# Tuning a nanobody against a phosphate transport regulator

The target was a phosphate transport regulator from Bacillales.

Target sequence: MIFNRSKDSVFYHTLVEAASNIVEAMQLFRQNVETLQHKEDYAEKLKDLENKGDEFTHILIRELNSTFVTPMDREDIKELAIKLDDILDGVEACASRFVYYNVEKTTPYLMQFAELLEKVAEHLQEAFIALQKREFPTIQNLVVEINLVENQADRLMRQSVGSLFEEQKDPVELIKMKELYEKLEGVTDSAEDLADVLESVVMKYA

Starting nanobody, numbered sequentially along its chain: DVQLQESGGGLVQAGGSLRLSCAASGSTSGIFSMGWWRQAPGKEREFVARIDHRLNTYLADSVKGRFTISIDSAENTLALQMNRLKPEDTAVYYCFASDGLYYWGQGTQVTVSS

In silico complex, binder last:
């Protein structure tokens, strides 16, 4: 009898489900940002997805504590789970701020961040599917793509904040939007950190 | 680099129609969405419509049912069909294309007279 096969499937399956949950969250975030006319409803939906992500994290940690031989280093599984949660927490935090900052109008910068976040989420989902299938060269290519998206997001953050200091005359609106742009770039930073962990995993087991 | 050229703007009476076009040239292979924003005098840019690489379309509530966005992938051209135009639709219409960052056209003026 080969022990740990069903446990290995649980770890990979749960990681893929968590990544798929992030794709759904980024799709909802993009839809919200396109109009901001239903921001309370979207904030509730994103909070539900954040709670679902917490459940996946809990499953991973519980299985680590009950599993003798794991499919990869325990610290790598923990770090993957933490970074997946950070991404989802970050986008939910932005959606809730649209509500309590009362952000009424979208901007081209918000739309660009939303598109970048959706693209990086799709790359992450593909990377975890490839990890489950042990398609390591695919993961290496996706890590490159994720790093490129983060570079674009960093540049976008600098452009958007620069534009605020040049054009925004209301310091309250400047503070609100600066925080949101920086936080959205921070979500892509978390995605890049996750890709780094994936690359480290590939190097250990390729 | 992506270059965008809008055309089809002009003066039209309320209730009339216009069709805007946006031609994309240059390094277009990475573009995954295109669309339109508009800017009325003294106002900030306002989202109008977007189409993604899967051909899903998204329109602002103010133009739903009146505007249609489409793309001719063979020509690398984006179109915005604007029907039942209102004076409130008067603006400069800017085409955009996105590879994650926006490339903007120069804009085309649409003026709707009452």
């Amino acid at each position: 009898m080969i022990f740990n096969r069903s446990k290995d499937s649980v770890f990979y399956h749960t990681l893929v489900e968590a990544a798929s949950n992030i794709v759904e969250a980024m799709q909802l975030f993009r839809q919200n940002v396109e109009t901001l006319q239903h921001k309370e409803d979207y904030a509730e939906k994103l909070k539900d997805l954040e709670n679902k992500g917490d459940e996946f994290t809990h499953i991973l940690i519980r299985e680590l504590n009950s599993t003798f031989v794991t499919p990869m280093d325990r610290e790598d599984i923990k770090e993957l789970a933490i970074k997946l949660d950070d991404i989802l927490d970050g986008v939910e935090a932005c959606a809730s701020r649209f509500v309590y900052y009362n952000v009424e109008k979208t901007t081209p910068y918000l739309m660009q961040f939303a598109e970048l976040l959706e693209k990086v989420a799709e790359h992450l989902q593909e990377a975890f599917i490839a990890l489950q299938k042990r398609e390591f060269p695919t993961i290496q290519n996706l890590v490159v793509e994720i790093n490129l998206v983060e570079n674009q997001a960093d540049r976008l953050m600098r452009q958007s904040v620069g534009s605020l200091f040049e054009e925004q005359k209301d310091p309250v609106e400047l503070i609100k939007m600066k925080e949101l742009y920086e936080k959205l770039e921070g979500v892509t930073d978390s995605a890049e950190d996750l890709a780094d962990v994936l690359e480290s995993v590939v190097m250990k087991y390729a | 680099d992506v270059q965008l050229q809008e055309s089809g703007g002009g003066l039209v009476q309320a209730g009339g129609s216009l069709r805007l076009s946006c031609a994309a040239s240059g390094s277009t292979s990475g573009i995954f969405s295109m669309g339109w924003w508009r800017q009325a005098p003294g106002k900030e840019r306002e989202f109008v419509a977007r189409i993604d690489h899967r051909l899903n379309t998204y329109l602002a509530d103010s133009v739903k049912g009146r505007f249609t966005i489409s793309i001719d992938s063979a020509e690398n051209t984006l179109a915005l069909q604007m029907n039942r135009l209102k004076p409130e639709d008067t603006a400069v219409y800017y085409c955009f294309a996105s590879d994650g960052l926006y490339y903007w056209g120069q804009g085309t003026q649409v003026t709707v007279s009452s």

Every structure and change in binding described here was computed, not measured.

## CDR3 and the target's helices

The first candidate, D99G with Y102K, yielded a far looser predicted binder than the starting design. In the nanobody's CDR3 loop, D99 had made a backbone hydrogen bond to target Q152, while Y102 had rested against target P108, Q112 and E115, hydrogen bonding to the last two. The mutant could not be placed reliably on the target, and neither mutation could be blamed alone.

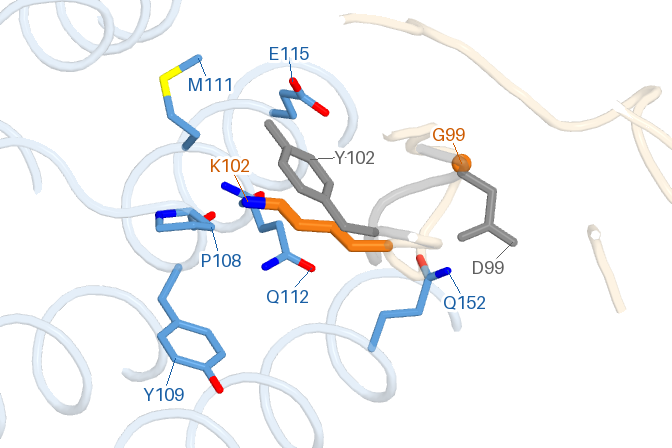
D99G and Y102K overlaid on the earlier pose near target P108, Q112, E115 and Q152, with old side chains gray, new ones orange and target residues blue. These views use one predicted model apiece and draw its polar contacts as dashes; the text goes by what most predictions agree on, which may be fewer bonds.

With S98K, predicted binding went down sharply. The binder's small S98 had hydrogen bonded to target E115. Lysine might seem a natural partner for glutamate, but no dependable complex emerged, suggesting that there was too little room for it.

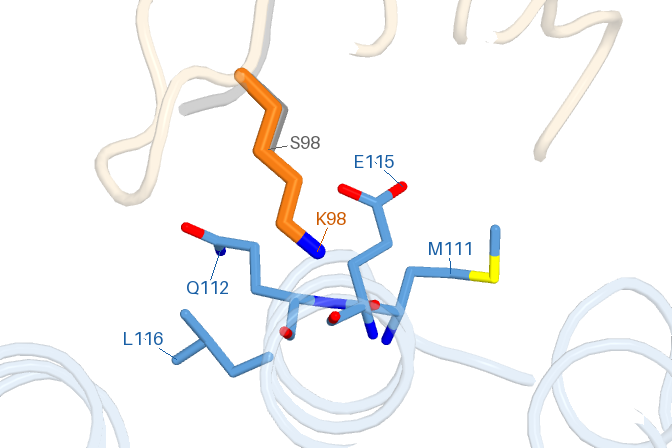
S98K overlaid on the earlier pose, beside target M111, Q112, E115 and L116.

Pairing Y58F in CDR2 with Y102P was a large loss for predicted binding. Binder Y58 had leaned on target R30 and E34, and phenylalanine removed only its hydroxyl. Proline removed the whole aromatic side chain at 102 and constrained the backbone. That looked the harsher change, but the mutant's uncertain placement left the two effects unresolved.

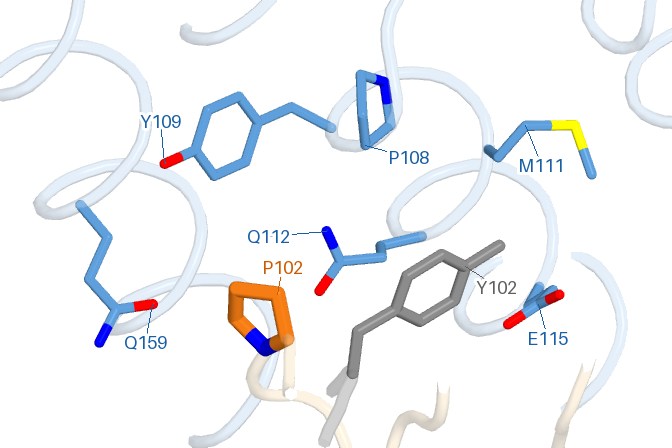
Y102P among target residues including P108, M111, Q112 and E115.

D99E, applied to the starting design, yielded a tighter predicted binder, which became the incumbent, the best design so far and the base for further mutations. The residue's backbone hydrogen bond moved from target Q152 to K119. Since the charge was unchanged, the longer side chain may have helped the loop settle differently.

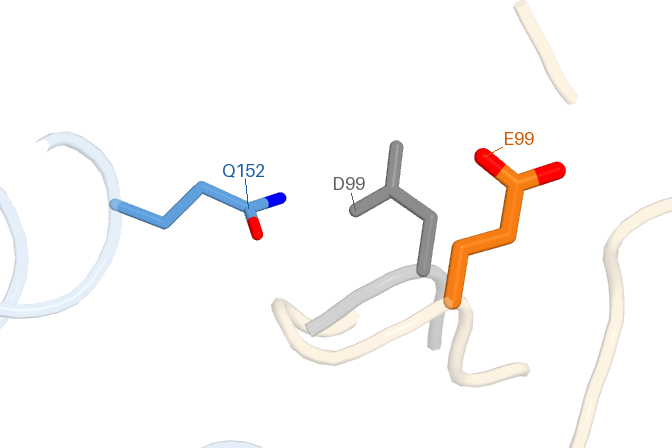
D99E shown with target Q152.

## CDR1, CDR3 and the surface around target K119

With F32W and G100Y together, predicted binding went up, and both were carried forward. In the incumbent, CDR1's F32 had lacked a steady contact, whereas W32 lay against target K119 and E122. Binder G100 had only grazed the surface, but Y100 nestled against target L116, K119, L148, V149 and Q152 and hydrogen bonded to E145. Tyrosine plausibly suited this patch by covering nonpolar carbons while offering its hydroxyl to an acid. Elsewhere, binder R54 gained a salt bridge to target E122, and binder D61 lost contact with target Q37. The credit belonged to the pair.

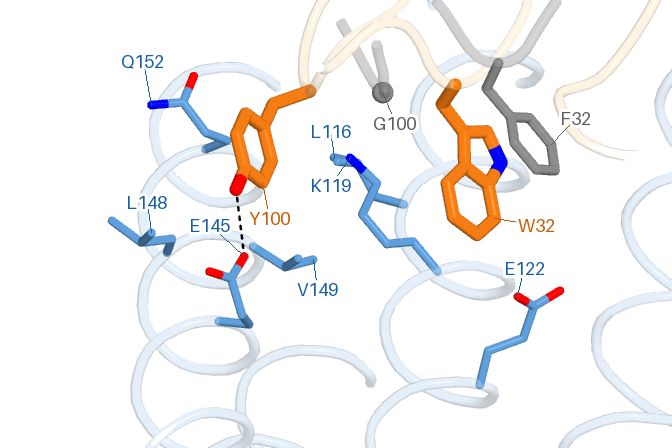
F32W and G100Y with target L116, K119, E122, E145, L148, V149 and Q152.

Y102N was a heavy loss for modelled binding. The tyrosine had both pressed against and hydrogen bonded to target Q112 and E115, and its replacement left no convincing bound arrangement. Asparagine can also form hydrogen bonds, so the ring's reach and surface probably mattered, consistent with the earlier lysine and proline candidates.

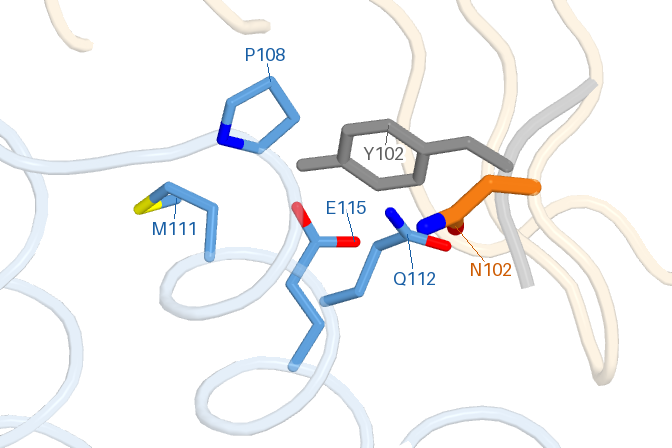
Y102N overlaid on the earlier pose, near target P108, M111, Q112 and E115.

W32Y yielded a binder predicted to be much looser. Tryptophan had covered target K119 and E122, but with tyrosine the nanobody's position became uncertain. An aromatic ring alone was apparently insufficient, perhaps because the broader indole better covered the carbon stems of those charged side chains.

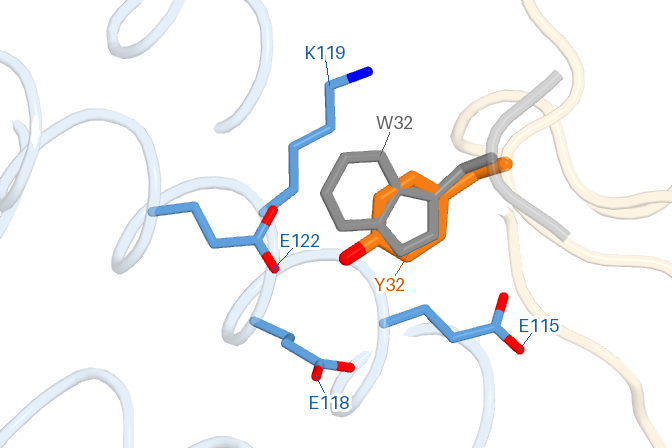
W32Y beside target E115, E118, K119 and E122.

After L101M, expected binding fell steeply. The binder's leucine had sat against target Q152 and L156. Methionine is also hydrophobic, but unbranched and more flexible, so shape may have mattered here. With no trustworthy structure for the mutant, the contacts could not explain so large a drop.

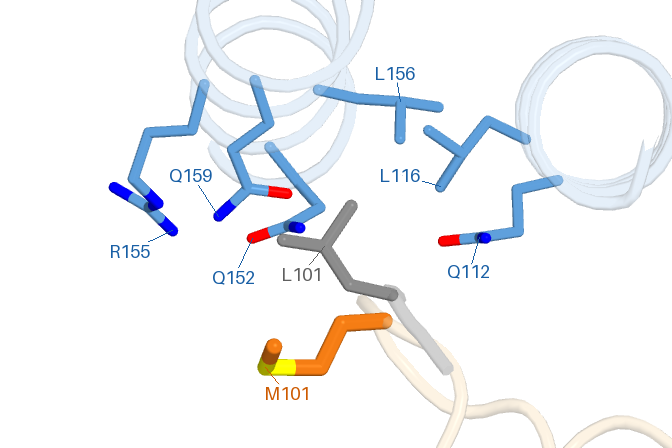
L101M among target residues including L116, Q152, R155 and L156.

S98T was a major loss for predicted binding. Threonine retained a hydroxyl like the one serine had offered target E115, yet the candidate found no clear docking position. Together with S98K, this suggested a site too cramped for even an extra methyl group.

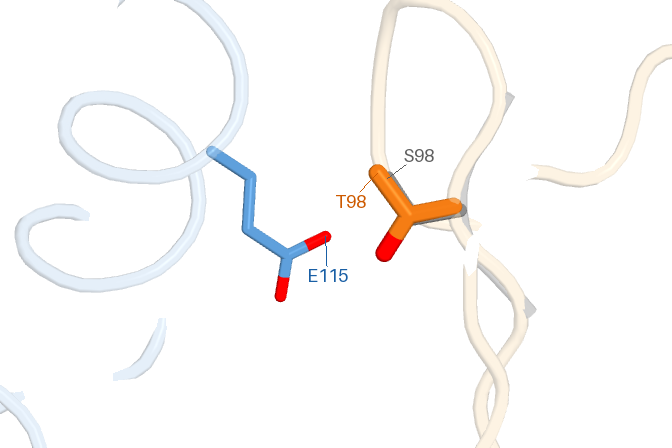
S98T overlaid on the earlier pose, next to target E115.

## CDR2 and its neighbors on the charged surface

W32N with H53K yielded a far looser binder in the prediction. W32 had rested on target K119 and E122, while binder H53 had only brushed E122. Lysine could in principle have paired with that glutamate, but there was no reliable complex to support the idea. Losing the indole was a plausible cause, though H53K was never tested alone.

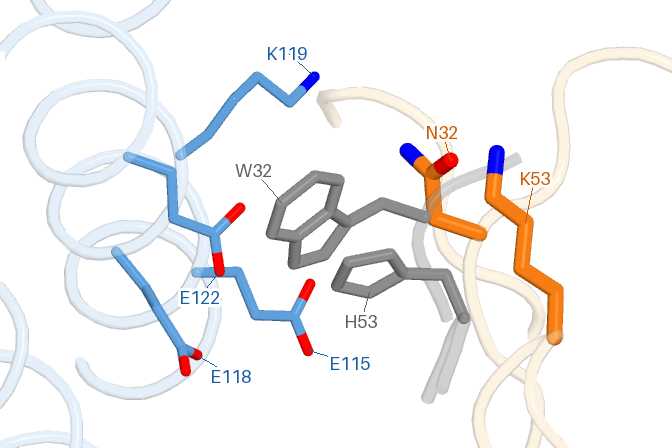
W32N and H53K with target E115, E118, K119 and E122.

With N56S and Y58S, predicted binding rose sharply, and this candidate became the incumbent. Binder position 56 had no steady contact before or after. Y58 had lain against target R30 and E34 and hydrogen bonded to R30, whereas S58 hydrogen bonded to E34. Binder H53 also gained a hydrogen bond to target E122. Smaller side chains may have let CDR2 seat better, although the two contributions could not be separated.

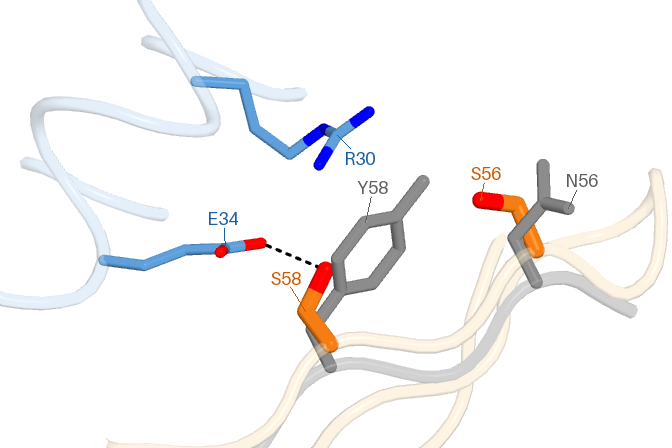
N56S and Y58S shown with target R30 and E34.

W32D was a loss for predicted binding. By now W32 spanned target E115, E118, K119 and E122, and aspartate traded that coverage for a salt bridge to K119. The binder also lost the links from its R50, H53 and L101 to target E34, E122 and Q152, respectively. One charge pair apparently could not replace the broad ring, especially among glutamates likely to repel another acid.

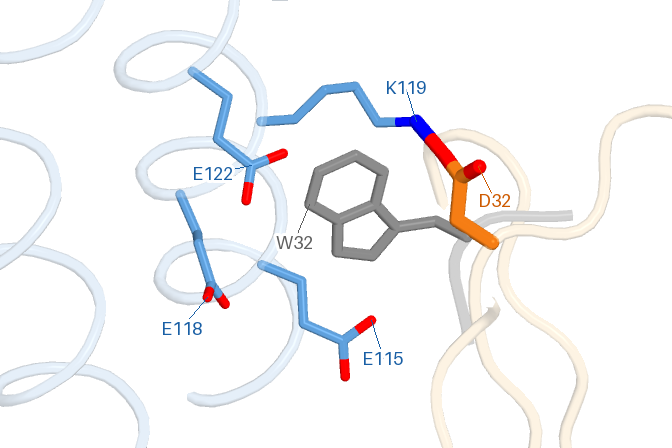
W32D beside target E115, E118, K119 and E122.

S58L and Y100T, applied together, yielded a much looser modelled binder. Leucine could not supply serine's side-chain hydrogen bond to target E34, and threonine was probably too short to cover the target's L116, L148 and V149 or reach E145. Either could have hurt, and the mutant's binding geometry remained unresolved.

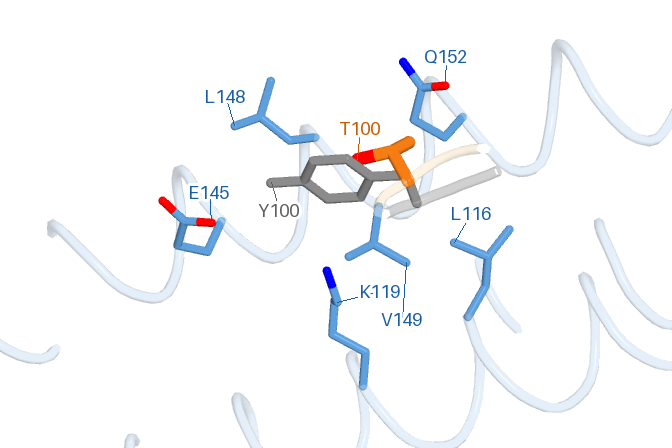
Y100T overlaid on the earlier pose, near target L116, K119, E145, L148, V149 and Q152.

With R50Y, predicted binding stayed roughly put, and the incumbent kept its arginine. R50 had formed salt bridges with target E34 and E115 while sitting close to the positively charged target R30. Y50 instead lay against target R30, M111 and E115, and binder S98 lost its hydrogen bond to E115. New packing and relief from repulsion may have offset the lost polar contacts.

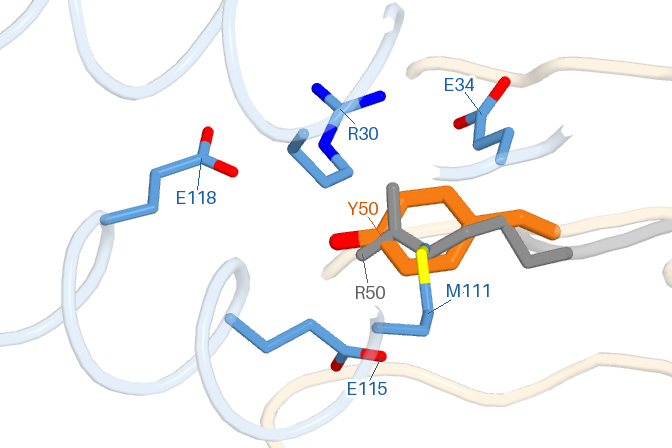
R50Y with target R30, E34, M111, E115 and E118.

Combining W32Y with S58F was a large loss for computed binding. Y32 touched target E115 and K119 and hydrogen bonded to E118 and E122, where tryptophan had packed against all four. F58 leaned on target R30 and E34 without serine's hydrogen bond, and binder H53 lost its bond to target E122. The new contacts apparently did not repay those losses. W32Y had already fared badly alone, so the cost of S58F was unclear.

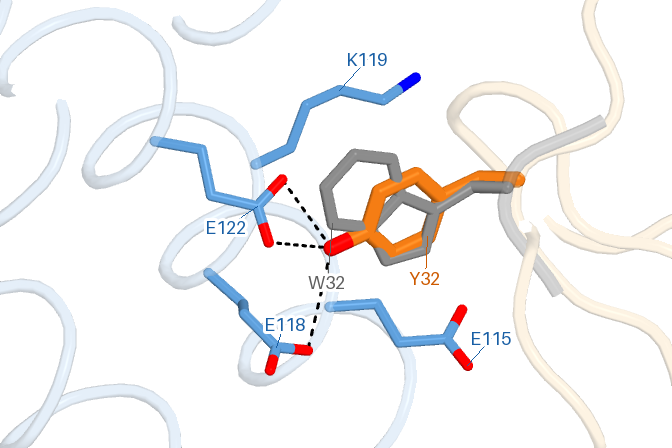
W32Y near target E115, E118, K119 and E122.

## The whole interface

The best design came from the N56S and Y58S candidate and also carried F32W, D99E and G100Y. It was predicted to bind far better than the start, with a confidently modelled interface.

Final sequence: DVQLQESGGGLVQAGGSLRLSCAASGSTSGIWSMGWWRQAPGKEREFVARIDHRLSTSLADSVKGRFTISIDSAENTLALQMNRLKPEDTAVYYCFASEYLYYWGQGTQVTVSS

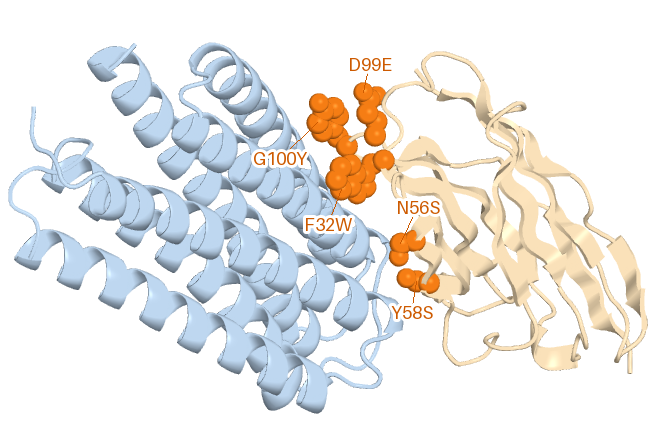
The final complex, with the target pale blue, the binder pale orange and side chains that differ from the start as orange spheres.

The predictions favored broad aromatic side chains on the binder: tryptophan at 32 across the charged stretch from target E115 to E122, tyrosine at 102 against target Q112 and E115, and, judging from paired mutations, tyrosine at 100 over target L116, L148 and V149. Framework residues W37 and W104, never varied, covered the area around target P108.

Around those rings, the predictions preferred a small serine at 98 bonded to target E115, glutamate over aspartate at 99, and leucine over methionine at 101. Serines at 56 and 58 were favored as a pair, with S58 bonded to target E34, while position 50 accepted either arginine or tyrosine.

They disfavored shrinking binder W32, replacing Y102, enlarging S98, and giving up a good fit simply to place an opposite charge beside a target residue.